# Side-chain changes in a minibinder against [ribosomal protein bS18]-alanine N-acetyltransferase

The binding site on [ribosomal protein bS18]-alanine N-acetyltransferase poses a mixed chemical problem. Tryptophan rings and aliphatic side chains lie among carboxylates, arginines and serine hydroxyls, so a partner has to cover nonpolar surface while accommodating groups that are costly to remove from water.

Target sequence: MRWWDIDPVLGLEHELFPEDAWSAGMFWSELAHARGPGATRRYVVAEEPATGRIVGYAGLAAAGDLADVQTIGVVRDHWGGGLGSELLTDLLKHATAFECTAVLLEVRVDNTRAQKLYERFGFEPIGFRRGYYQPGNIDALVMRLHVQETETD

Starting sequence of the 72-residue minibinder: QNREALLRYNRRPAPEGLDEDDRIAEAFYQEELAEFEEEYPEEERARLKRLFARLYQAFLDSQAELRRLAAQ

Predicted structure:
Amino acid sequence: MRWWDIDPVLGLEHELFPEDAWSAGMFWSELAHARGPGATRRYVVAEEPATGRIVGYAGLAAAGDLADVQTIGVVRDHWGGGLGSELLTDLLKHATAFECTAVLLEVRVDNTRAQKLYERFGFEPIGFRRGYYQPGNIDALVMRLHVQETETD
Amino acid sequence: QNREALLRYNRRPAPEGLDEDDRIAEAFYQEELAEFEEEYPEEERARLKRLFARLYQAFLDSQAELRRLAAQ
Repeated sequence: MRWWDIDPVLGLEHELFPEDAWSAGMFWSELAHARGPGATRRYVVAEEPATGRIVGYAGLAAAGDLADVQTIGVVRDHWGGGLGSELLTDLLKHATAFECTAVLLEVRVDNTRAQKLYERFGFEPIGFRRGYYQPGNIDALVMRLHVQETETD
Repeated sequence: QNREALLRYNRRPAPEGLDEDDRIAEAFYQEELAEFEEEYPEEERARLKRLFARLYQAFLDSQAELRRLAAQ
């Protein structure tokens, strides 16, 4: 993600997260911390090859040995095609590169499909945040992945 | 449908880090501006500079709000 991606990403942000959309300033701050040898962020966009249209974005923040998945967004006409999984895979590679030992995320308790996806990645529930999603007063499930290489033969 | 939006995790820097965040964001502004001015034609640079300056101003506005909240 580069600074010229912020405006198209904000368009998706408002469509996907209308109740708590990030500002341009917040994306600017994240990109500023993603640059150079002391970087603590990883932000990416996914583009359609034929058009250059941004169809997804994701971001990770590292603090010490703990990483947080900050956001994952996929345009609605690209849902169900595995793009969310591809974005999450890229973030987890960077959690390892940041030398993190665990990754956290939050997901709606009524989003069973996303929860199953995160479980396939090895995330486990560790708690709840009551009423985190408003309106509707939906709890967030807090999930954690221990960053560990597994050999599959 | 918002299920493909997957998650929102909104952590803000602690207020005690605001001066460091300002220095990092200003350095980013200067570095990107220098690279950008070397790569683009003069006509296109004027439009892109206005966009770039607007985005940086949005960051400065968000930092001012965080400082107001921290003073309460």

Each candidate is built on the best design so far and compared with it. All structures and binding outcomes are computed predictions, and none is an experimental measurement.

## p.Gln1Glu

Assuming the binder acquires p.Gln1Glu, the complex is predicted to be about as stable as before. The N-terminal glutamine grazes target Trp79, and glutamate only brushes target Trp79, Gly80 and Arg113, perhaps too lightly for its charge to matter. Gln1 stays.

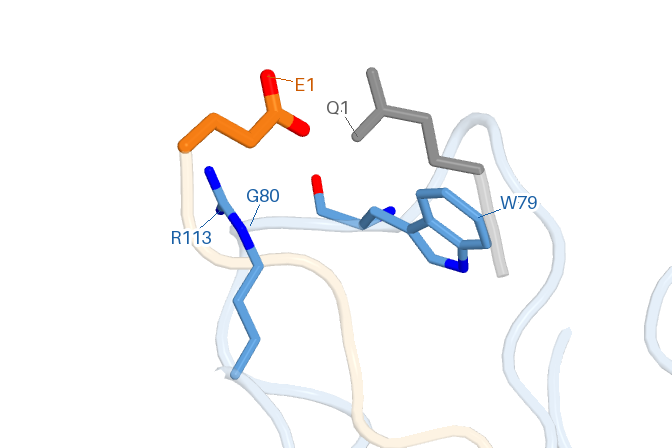
Close-up of p.Gln1Glu near target Trp79, Gly80 and Arg113 (blue), with the old side chain gray, the new one orange and the old binder superposed on the new pose. Each close-up shows one of several predicted models, with close polar atoms joined by dashes; the description keeps to bonds found in a majority of the models.

## p.Gln1Val, p.Arg3Leu and p.Tyr9His

After p.Gln1Val, p.Arg3Leu and p.Tyr9His, the binder is expected to hold the target about as tightly as before. Val1 grazes target Arg113. In helix 1, Leu3 removes a like charge near that arginine and rests against target Ala114 and Leu117, while His9 keeps the backbone hydrogen bond to target Gln70 and adds hydrogen bonds to target Glu106 and Tyr132. These apparent gains bring no net benefit, and none is kept.

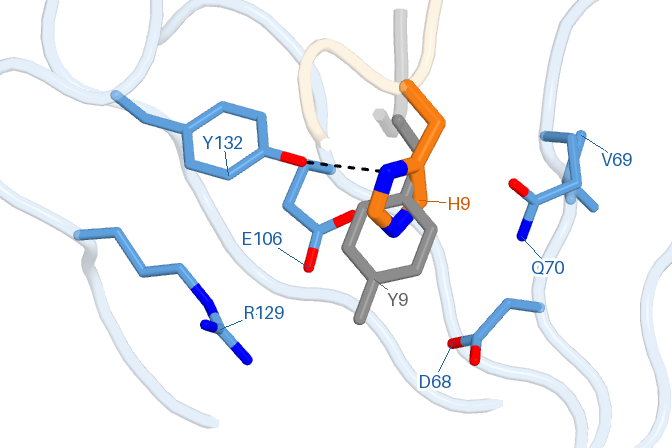
The p.Tyr9His change among target Asp68, Val69, Gln70, Glu106, Arg129 and Tyr132.

## p.Glu31Gly

Per the model, p.Glu31Gly probably impairs recognition of the target. Helix 2 loses a salt bridge to target Arg35, and the binder shifts. Glycine may also loosen the helix itself. Glu31 is retained.

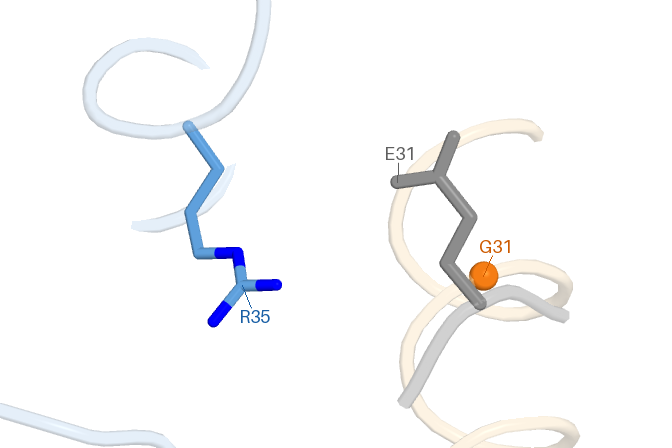
The p.Glu31Gly change beside target Arg35.

## p.Phe52Leu

With p.Phe52Leu, the complex is predicted to be more stable. Both side chains reach from helix 3 to target Trp3 and Trp28. Binder Phe28 now also meets target Trp3, although binder Glu32 and Glu35 lose salt bridges. The smaller leucine may fit better against the bulky rings, and it is carried forward.

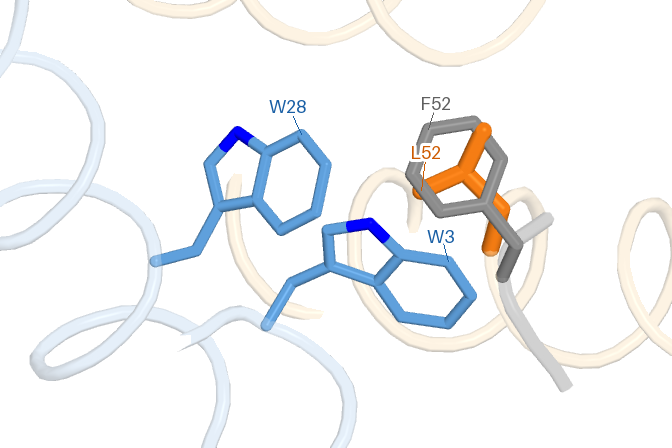
The p.Phe52Leu change with target Trp3 and Trp28.

## p.Ile24Lys, p.Ala25Phe and p.Phe28Tyr

After p.Ile24Lys, p.Ala25Phe and p.Phe28Tyr, the modelled binder holds on far more loosely than the best design so far. Beforehand, in helix 2, Ile24 covers target Ala32 and His33, Ala25 hydrogen-bonds through its backbone to target Trp28, and Phe28 nestles among target Trp3, Trp28, Leu31, Ala32 and Arg35. The candidate cannot be placed reliably, so its contacts are unknown. Added charge, bulk and polarity may disrupt this patch, but no single change can be blamed. All are discarded.

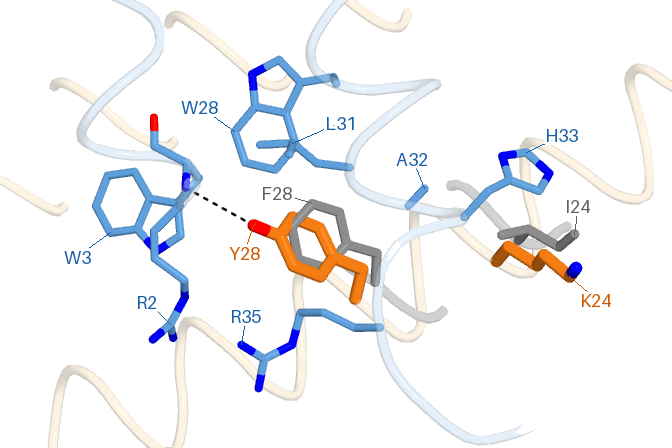
The p.Phe28Tyr and p.Ile24Lys changes with target Arg2, Trp3, Trp28, Leu31, Ala32, His33 and Arg35.

## p.Ser62Asp

Per the model, p.Ser62Asp probably enhances recognition. In helix 3, serine only skims target Ser23, Gly25 and Met26, whereas aspartate hydrogen-bonds to target Ser23 and the Met26 backbone. A carboxylate suits such donors, but the binder also moves, so the cause is uncertain. Asp62 is carried forward.

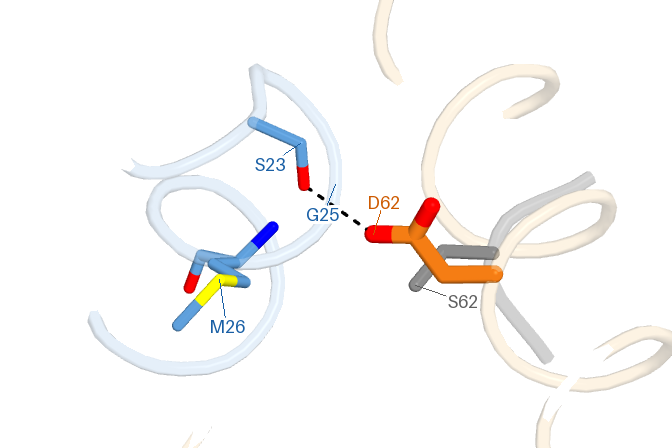
The p.Ser62Asp change beside target Ser23, Gly25 and Met26.

## p.Glu16Asn

Assuming the binder acquires p.Glu16Asn, the computed stability of the complex is about the same. This loop glutamate has no lasting partner, and asparagine merely brushes target Arg41 as the binder shifts. Glu16 stays.

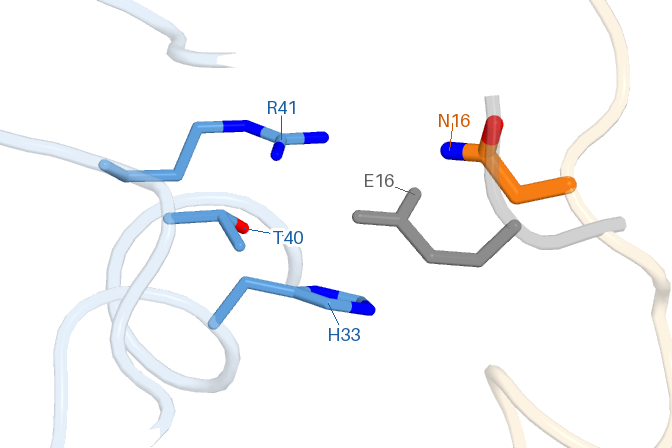
The p.Glu16Asn change near target His33, Thr40 and Arg41.

## p.Arg12Asn

After p.Arg12Asn, the binder is predicted to hold on about as tightly as before. Position 12 in helix 1 loses contact with target Gln70, while binder Glu4 and Leu6 settle against target Gln134 and Met26, respectively, possibly compensating. Arg12 stays.

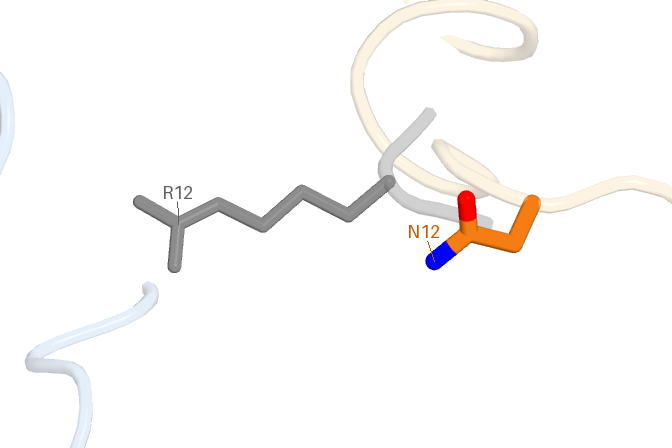
The p.Arg12Asn change, with the old binder superposed on the new pose and no target residue near enough to draw.

## p.Asp62Thr

Per the model, p.Asp62Thr probably leaves recognition intact. Threonine gives up the hydrogen bonds to target Ser23 and Met26, so these appear dispensable. New contacts in the repositioned complex, including a hydrogen bond from binder Tyr9 to target Glu30, may offset the loss. Asp62 remains.

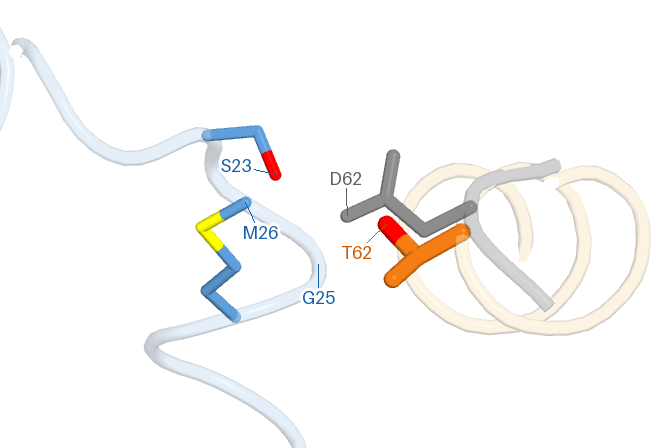
The p.Asp62Thr change beside target Ser23, Gly25 and Met26.

## p.Leu52Phe

With the reversal p.Leu52Phe, the complex is expected to be less stable. Phenylalanine still contacts target Trp3 and Trp28, and binder Glu32 gains salt bridges to target Arg2 and Arg35, but the binder's Ala25 backbone loses its hydrogen bond to target Trp28. Fit around the tryptophans seems to outweigh the extra ion pairs. Leu52 is retained.

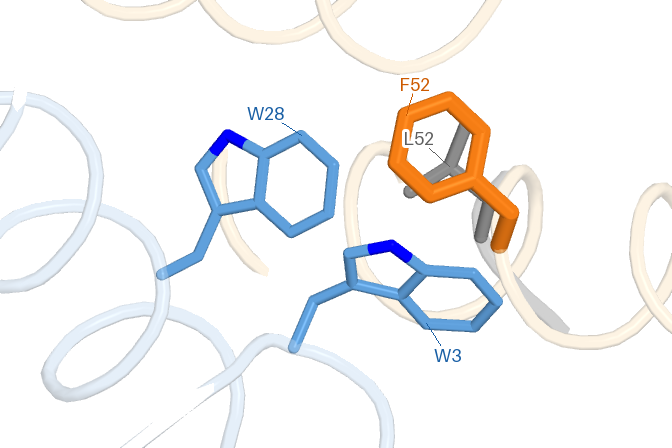
The p.Leu52Phe change with target Trp3 and Trp28.

## p.Glu32Asp

After p.Glu32Asp, the binder is predicted to hold on more loosely. Both acids hydrogen-bond from helix 2 to target Trp3, but only glutamate also lies against it. With charge conserved, the missing methylene is the likely cause. Glu32 stays.

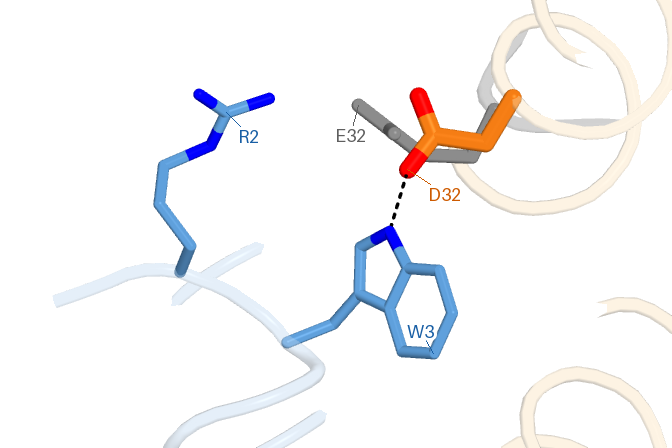
The p.Glu32Asp change near target Arg2 and Trp3.

## p.Phe36Ile

Per the model, p.Phe36Ile probably enhances recognition. Either helix 2 side chain touches target Trp3, so the contacts alone do not explain the gain. The binder shifts, perhaps seating better with less bulk here. Ile36 is carried forward.

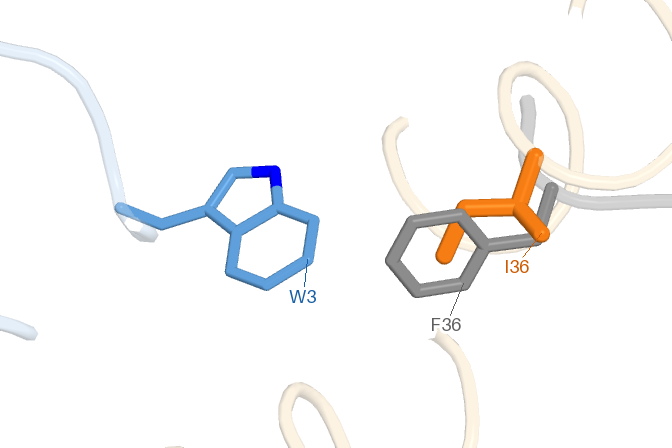
The p.Phe36Ile change beside target Trp3.

## p.Phe59Thr

Assuming the binder acquires p.Phe59Thr, the modelled complex is less stable. In helix 3, phenylalanine spans target Trp28 and Ser29, whereas threonine reaches only the tryptophan and the binder moves. The small polar side chain probably covers too little surface. Phe59 remains.

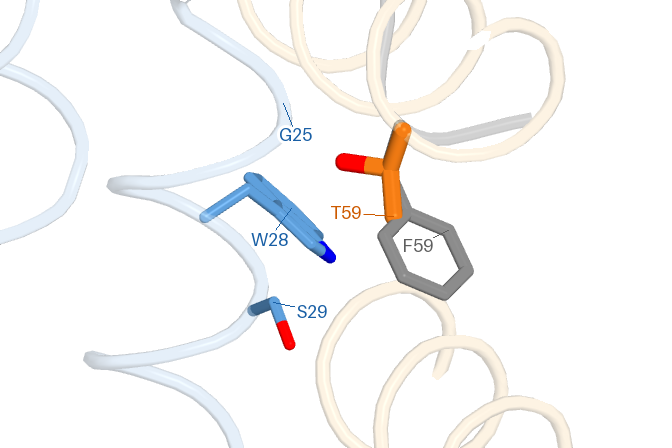
The p.Phe59Thr change with target Gly25, Trp28 and Ser29.

## p.Arg54Lys

After p.Arg54Lys, the predicted hold on the target is about as tight as before. Despite a shift in position, helix 3 keeps its salt bridge to target Asp7, suggesting that either cation serves. Arg54 stays.

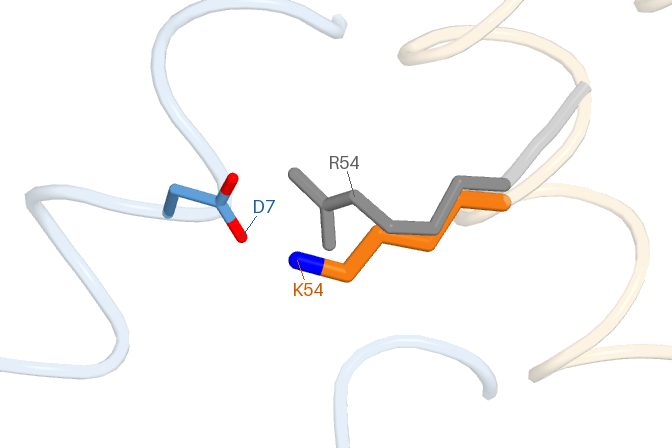
The p.Arg54Lys change beside target Asp7.

## p.Pro13Arg, p.Asp21Ile and p.Leu51Arg

Per the model, p.Pro13Arg, p.Asp21Ile and p.Leu51Arg together probably enhance recognition. In helix 1, Arg13 hydrogen-bonds to target Ser29, where proline has no stable contact. In helix 2, Ile21 stays against target His33 without aspartate's hydrogen bond, and in helix 3, Arg51 lies on target Trp3 as leucine does. The binder repositions: its Arg8 gains a salt bridge to target Asp20, and its Asp62 releases the target's Met26 backbone. Individual contributions are unresolved, and all three changes are carried forward.

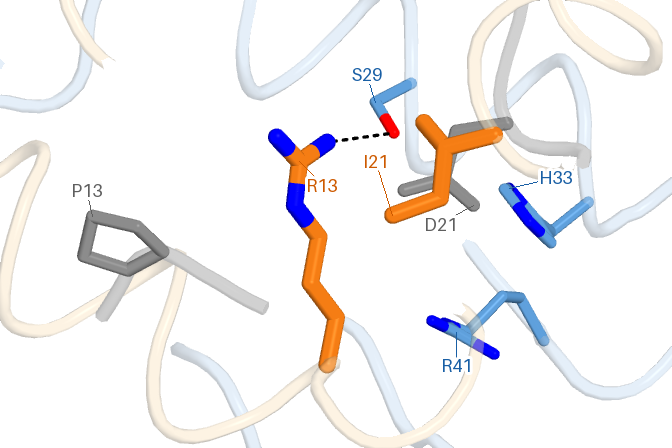
The p.Asp21Ile and p.Pro13Arg changes with target Ser29, His33 and Arg41.

## p.Glu16Ser

With p.Glu16Ser, the complex is expected to be about as stable as before. Binder Glu16 now hydrogen-bonds to target His33, and serine forms no persistent contact, which suggests that this loop interaction contributes little. Glu16 is retained.

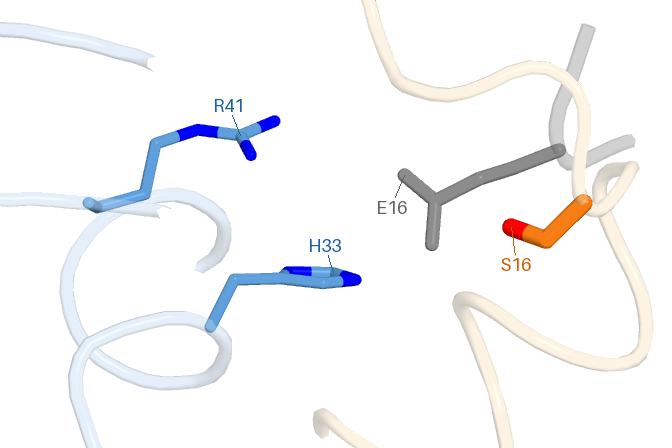
The p.Glu16Ser change near target His33 and Arg41.

## p.Arg12Asn, p.Ala27Glu and p.Leu55Pro

After p.Arg12Asn, p.Ala27Glu and p.Leu55Pro, the modelled binder holds on about as tightly as the best design so far. Position 12 trades a salt bridge with target Glu106 for a hydrogen bond to target Tyr132. In helix 2, Glu27 grazes target Arg35, where alanine has no steady partner. Pro55 keeps leucine's contacts with target Ile6 and Trp28, but it and binder Leu48 lose target Trp3. Proline usually strains a helix, and any cost here may be masked by the accompanying changes. None is kept.

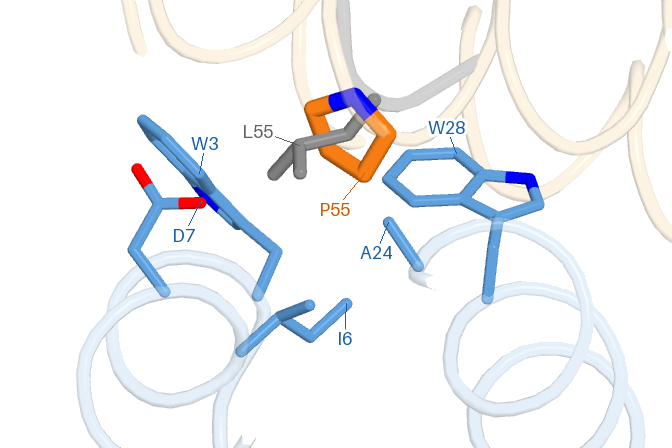
The p.Leu55Pro change among target Trp3, Ile6, Asp7, Ala24 and Trp28.

## The resulting design and what the target favors

The best design overall combines p.Pro13Arg, p.Asp21Ile, p.Phe36Ile, p.Leu51Arg, p.Phe52Leu and p.Ser62Asp. It is predicted to bind far better than the start, with a confidently modelled interface.

Final sequence: QNREALLRYNRRRAPEGLDEIDRIAEAFYQEELAEIEEEYPEEERARLKRRLARLYQAFLDDQAELRRLAAQ

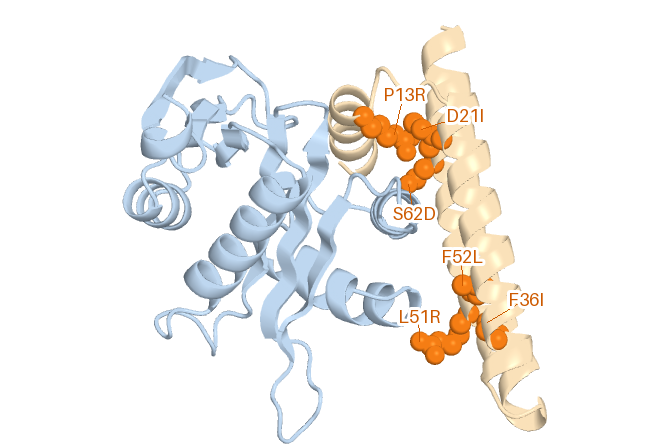
The whole final complex, with the target pale blue, the binder pale orange and side chains differing from the start as orange spheres.

The predictions favor a fitted, largely nonpolar face on helices 2 and 3, covering target Trp3, Trp28, Ala32 and His33. Binder Ile24, Phe28, Leu52 and Phe59 contribute to it, alongside Tyr29, Leu48, Leu55 and Tyr56. Preferred size depends on position: leucine at 52 and isoleucine at 36 outperform phenylalanine, although Ile36 is not among the final contacts, while 59 prefers phenylalanine to threonine.

Around this face, the predictions favor glutamate at 31 for target Arg35, glutamate's reach at 32 for target Trp3, either arginine or lysine at 54 for target Asp7, and aspartate or threonine at 62. Arg13, Ile21 and Arg51 are supported only as a set. Helix 1 adds contacts through Arg8 and Tyr9, though their partners vary, and binder positions 1, 12 and 16 tolerate the replacements tried. The changes to avoid are glycine at 31, shortening at 32, a small polar residue at 59, phenylalanine at 36 or 52, and above all the combination of Lys24, Phe25 and Tyr28.